User: The target is the Retrovirus-related Pol polyprotein from transposon TNT 1-94-like beta-barrel domain-containing protein, from Helianthus annuus.

Target sequence: MGRMNMSCGDNGYFDECKDIKSDTEPAKVVHNEVIGLITVNEDPALSKMRRRGWYLASRCTVHVCNSRDMFVEYHPLSGHEVILDNKNHVEVAGIGSVVLRFTTGKVLTLSNVFHIPAISKCLVSLGKLAKIGLSMSFDAGGVIIVEKNRQTVGEGYNEDGLFRLRIVEE

Starting minibinder: MLPLEIGGKIFLIMSLDAETKRLTLVYKGEDSEPTEEDVEELREFFPGFEFVGIKDENIKGKSFPVLIFRQRQ

Reply: Every structure and binding outcome here is predicted, not measured.

User: What does Leu16Arg do to the binder?

Reply: Leu16, in the second strand, rests against target Leu126, Ala130 and Met136, and forms a backbone hydrogen bond with Met136. The swap is predicted to impair binding severely. No reliable bound arrangement emerges, probably because this greasy patch cannot accommodate a charge.

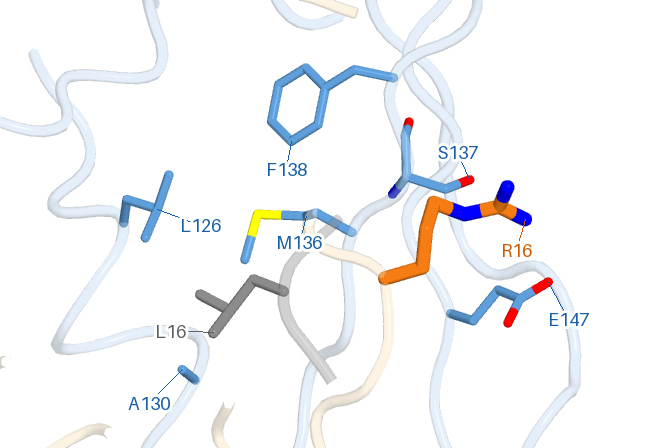
Leu16Arg overlaid on the earlier pose near target Leu126, Ala130 and Met136, with the old side chain gray, the new one orange and target residues blue. Here and below, any dashes link polar atoms that lie close in one sampled model; the text counts only contacts that most of the models share.

User: What about Met14Arg + Gln73Asn?

Reply: Met14 pairs backbone to backbone with target Phe138, and terminal Gln73 grazes target Lys131. The variant is computed to be favorable and becomes the incumbent. Both contacts persist, and binder Leu2 gains target Gly161, but this hardly explains the result or credits either swap.

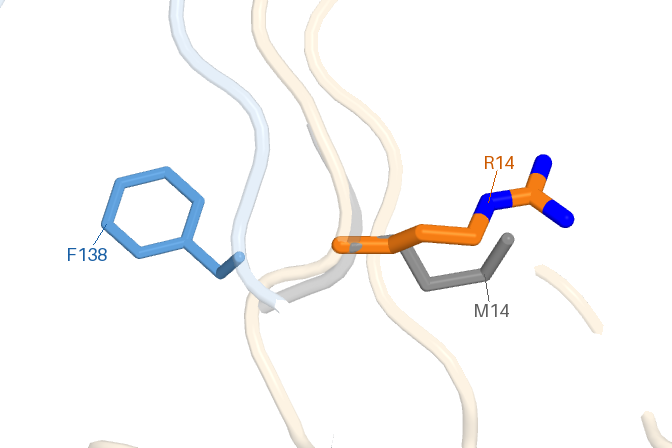
Met14Arg beside target Phe138.

User: And Gly7Asn + Phe49Tyr + Gln71Arg?

Reply: Gly7 lies in a loop without lasting target contact. Phe49, in the fourth strand, touches target Leu126. Gln71, in the fifth, hydrogen-bonds to the target's Gly127 backbone and leans on Lys131. Together the swaps are computed to be highly unfavorable. The binder repositions: Tyr49 hydrogen-bonds to target Ala130, Arg71 only brushes it, and Leu16 loses target Leu126. Repulsion between Arg71 and the target's lysine may contribute.

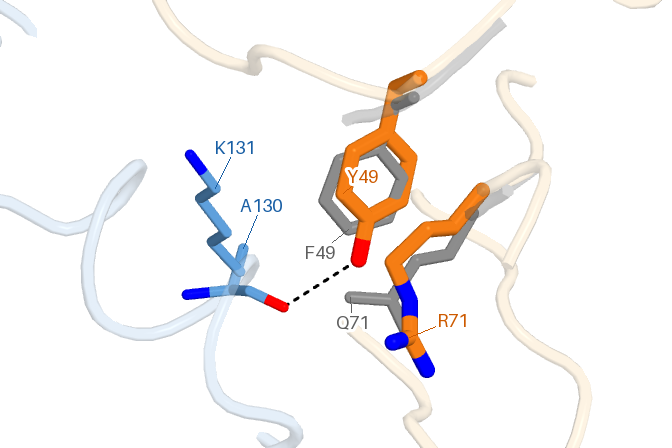
Gln71Arg and Phe49Tyr near target Ala130 and Lys131, with the old binder overlaid on the new pose.

User: How does Phe49Ser fare?

Reply: This removes the ring touching target Leu126, and is predicted to impair binding sharply. Ser49 makes no persistent contact, the binder moves, and its Phe45 and Phe46 lose their contacts with target Ser58. A bulky ring here likely helps seat the binder.

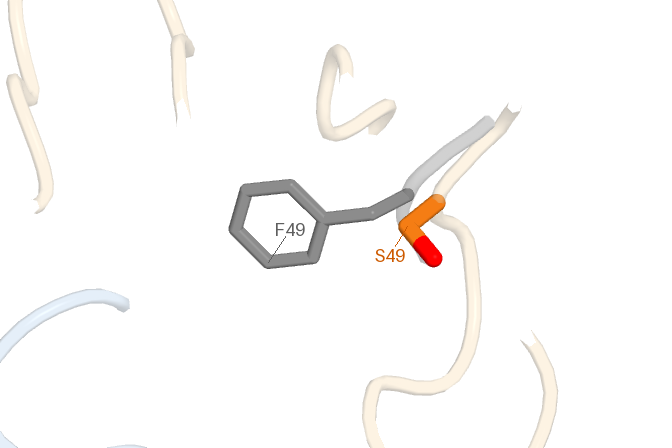
Phe49Ser, with the old binder overlaid on the new pose and no target residue near enough to draw.

User: What happens with Leu2Ile + Arg72Gly?

Reply: Leu2, in the first strand, contacts target Gly161 and Phe163, while loop residue Arg72 has a backbone hydrogen bond to target Lys131. Predicted binding is essentially unchanged, so the incumbent stays. Ile2 keeps Phe163 and Gly72 skims Lys131, suggesting the lost contacts matter little.

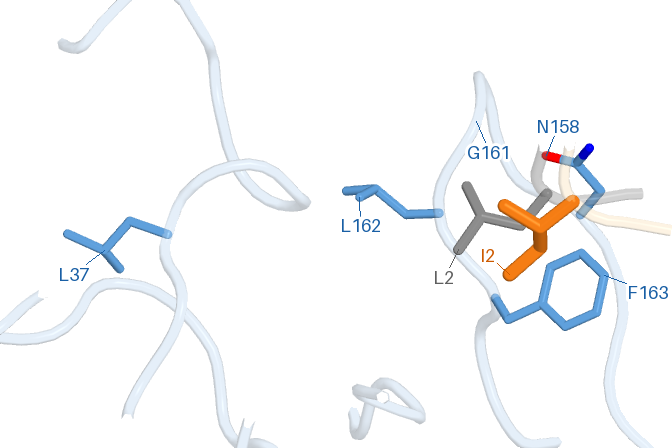
Leu2Ile near target Gly161 and Phe163.

User: What of Ala18Gln + Phe45Glu + Gln71Thr?

Reply: Loop residue Ala18 nestles against target Ala130, Gly133 and Leu134, with a backbone hydrogen bond to Ser135. Helical Phe45 lies against target Arg59 and hydrogen-bonds through its backbone to Ser58. Gln71 holds target Gly127 and Lys131. The combination is computed to be unfavorable. In an altered pose, Gln18 trades target Ala130 for Lys148, and Glu45 forms a salt bridge with target Arg59. Thr71 loses both partners and Leu16 leaves target Leu126, losses that may outweigh the new bridge.

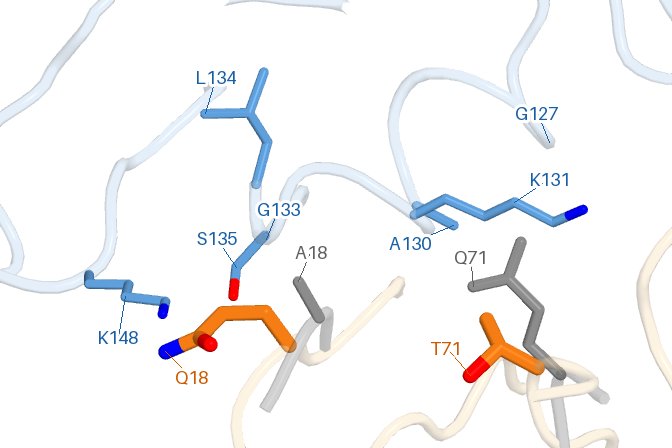
Ala18Gln and Gln71Thr near target Gly127, Ala130, Lys131 and Gly133.

User: And Leu16Tyr + Ala18Glu + Gln71Arg?

Reply: Leu16 fills the target's Leu126, Ala130 and Met136 patch, Ala18 sits at its rim, and Gln71 meets target Gly127 and Lys131. The variant is predicted to impair binding greatly. As the binder resettles, Tyr16 exchanges target Leu126 for Leu134, Glu18 loses target Ala130 and Leu134, and Arg71 lies against target Ala130 and Lys131. Crowding and like charges are plausible causes, though no swap is isolated.

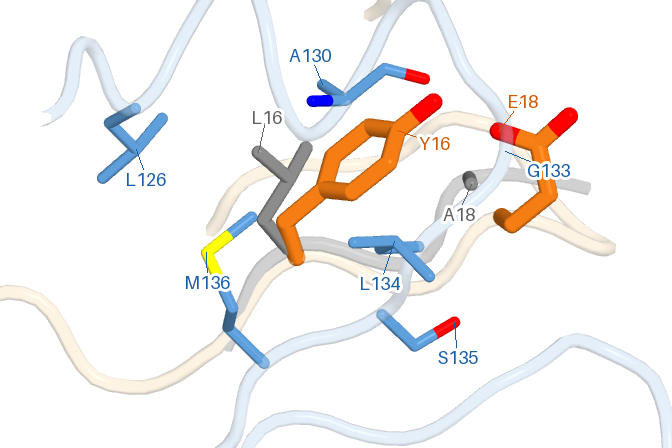
Leu16Tyr and Ala18Glu near target Leu126, Ala130, Leu134 and Met136.

User: What does Phe46Tyr do?

Reply: Phe46, in the loop after the helix, rests on target Ser58. Adding the hydroxyl is predicted to improve binding, and Tyr46 joins the incumbent. The contact stays the same, leaving the gain unexplained, although a more polar ring might suit the neighboring serine.

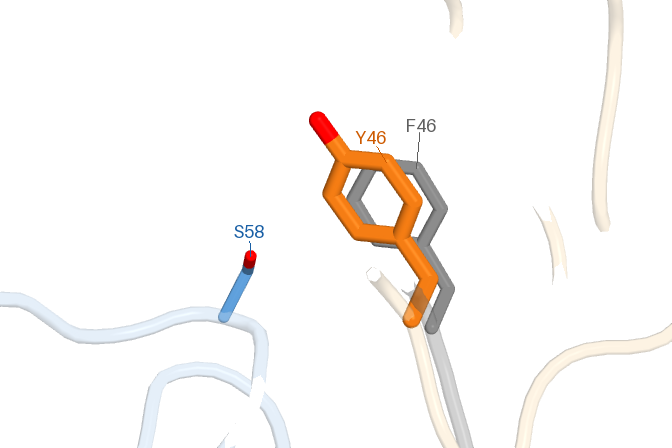
Phe46Tyr beside target Ser58.

User: How about Leu16Ile?

Reply: Leu16 still touches target Leu126, Ala130 and Met136. Its isomer is computed to be strongly unfavorable. Ile16 keeps the backbone hydrogen bond but loses side-chain contact with Met136, and the binder slides, separating its Ile13 from target Phe163. Branching nearer the backbone probably fits poorly in this setting.

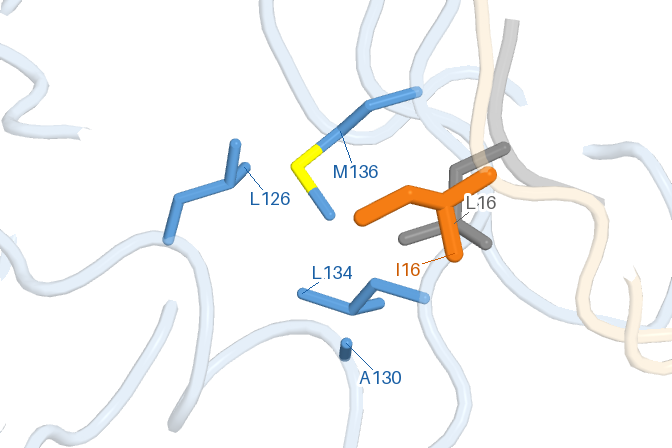
Leu16Ile near target Leu126, Ala130 and Met136.

User: And Leu16Ile + Phe49Tyr + Gln71Asp?

Reply: Leu16 occupies that same patch, Phe49 touches target Leu126, and Gln71 contacts target Gly127 and Lys131. This set is predicted to improve binding, and all three swaps enter the incumbent. The binder slides much as with Ile16 alone, bringing its Leu2 onto target Ser58 and Phe138, but now Ile16 reaches Met136 too. Asp71 forms a salt bridge with Lys131, while Tyr49 just brushes target Ala130. The bridge may anchor a pose that suits isoleucine, though the roles of Asp71 and Tyr49 cannot be separated.

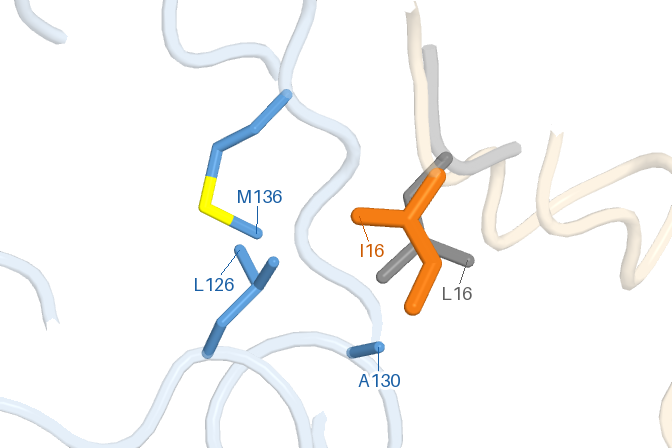
Leu16Ile among target Leu126, Ala130 and Met136.

User: What about Ile16Leu + Asp71Glu?

Reply: Ile16 spans the target's hydrophobic patch, and Asp71 pairs with target Lys131. The variant is computed to be very unfavorable. Leu16 loses side-chain contact with target Met136, Glu71 finds no stable partner, and binder Glu41 loses its salt bridge to target Arg59. Keeping hydrophobicity and charge seems insufficient when shape and length change.

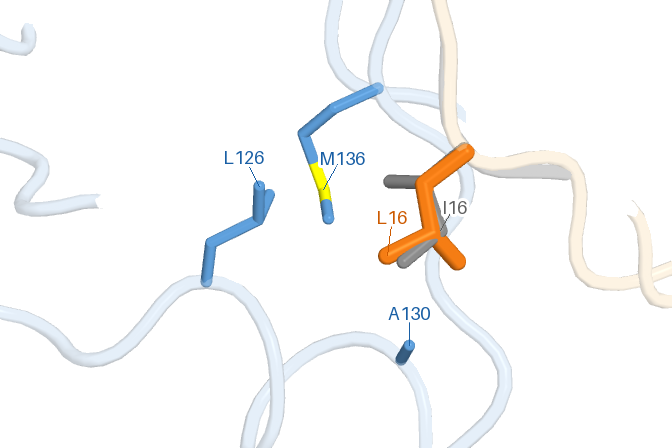
Ile16Leu near target Leu126, Ala130 and Met136.

User: And Gly8Asp + Ile16Leu?

Reply: Loop residue Gly8 has no regular target partner, while Ile16 touches target Leu126, Ala130 and Met136. The pair is predicted to impair binding heavily. Asp8 gains no lasting contact, Leu16 again slips off the Met136 side chain, and the bridges to target Lys131 and Arg59 disappear. Leucine is the shared suspect, though neither variant tests it alone.

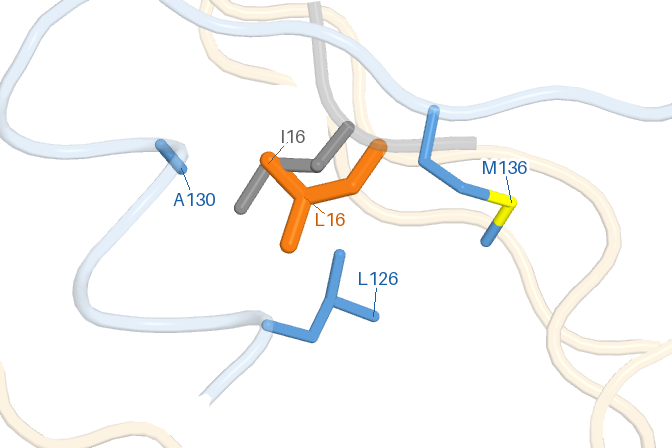
Ile16Leu beside target Leu126, Ala130 and Met136.

User: What do Ile13Tyr + Phe45Trp do?

Reply: Ile13, in the second strand, contacts target Leu126 and Phe138. Phe45 now fits against target Leu37, Arg59, Cys60 and Thr61. Enlarging both is computed to be deeply unfavorable. No dependable complex emerges, perhaps because one or both sites lack room.

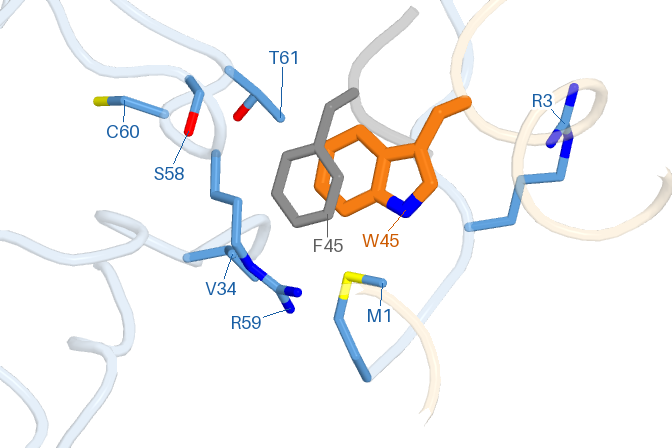
Phe45Trp near target Ser58, Arg59, Cys60 and Thr61.

User: How does Arg14Lys + Phe45Tyr + Tyr46Arg fare?

Reply: Arg14 pairs with the target's Phe138 backbone, and Phe45 occupies the site around target Cys60. Tyr46 now hydrogen-bonds to the target's Ser58 backbone and lies against Ser58, Leu126 and Gly127. The swaps are predicted to impair binding substantially. Lys14 keeps the pairing, but Tyr45 loses target Leu37, Cys60 and Thr61, and Arg46 retains only the hydrogen bond. Salt bridges to target Arg59 and Arg150 also vanish. Lost aromatic packing is a likely contributor.

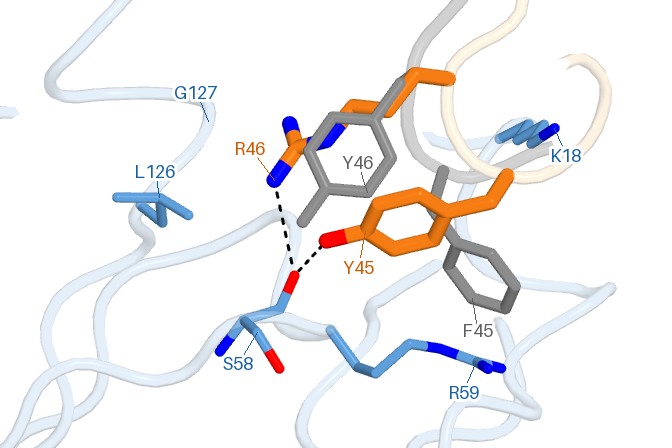
Phe45Tyr and Tyr46Arg near target Ser58, Arg59, Leu126 and Gly127, with the old binder overlaid on the new pose.

User: And Glu19His?

Reply: Loop residue Glu19 forms a salt bridge with target Arg150. The swap is computed to be about neutral, and the incumbent stands. His19 still touches Arg150 without the bridge, perhaps dispensable because binder Asp17 also pairs with that arginine in the incumbent.

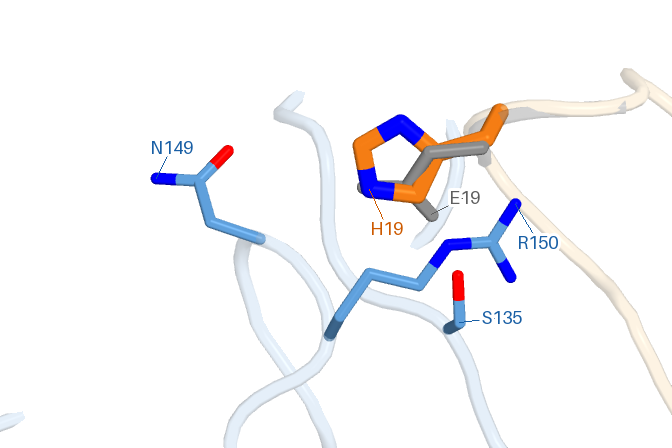
Glu19His near target Ser135, Asn149 and Arg150.

User: Which design is best overall, and what does this target want?

Reply: The best carries Met14Arg + Leu16Ile + Phe46Tyr + Phe49Tyr + Gln71Asp + Gln73Asn. It is predicted to bind far better than the start, with a confidently modelled interface.

Final sequence: MLPLEIGGKIFLIRSIDAETKRLTLVYKGEDSEPTEEDVEELREFYPGYEFVGIKDENIKGKSFPVLIFRDRN

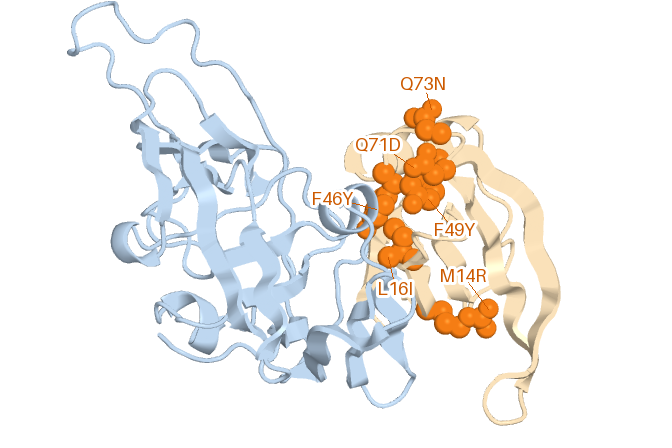
The final complex, with the target pale blue, the binder pale orange and side chains differing from the start as orange spheres.

The predictions favor a binder strand pairing through positions 14 and 16 with the target's Phe138 and Met136 backbone. Position 16 needs an aliphatic side chain covering target Leu126, Ala130 and Met136: leucine in the earlier pose, isoleucine alongside Tyr49 and Asp71. Binder Leu2 and Ile13 add hydrophobic contact around target Phe138.

They also favor phenylalanine at binder position 45 against target Leu37 and Cys60, tyrosine at 46 by target Ser58, and an aromatic ring at 49. Acidic residues complement the target's basic ones, with Asp71 at Lys131, Glu41 at Arg59 and Asp17 at Arg150, while position 19 tolerates histidine.

The predictions argue against arginine at binder position 16 and serine at 49. More tentatively, since these came with other swaps, they discourage larger residues at 13, 16, 18 and 45, arginine at 46 or 71, and lengthening Asp71 to glutamate.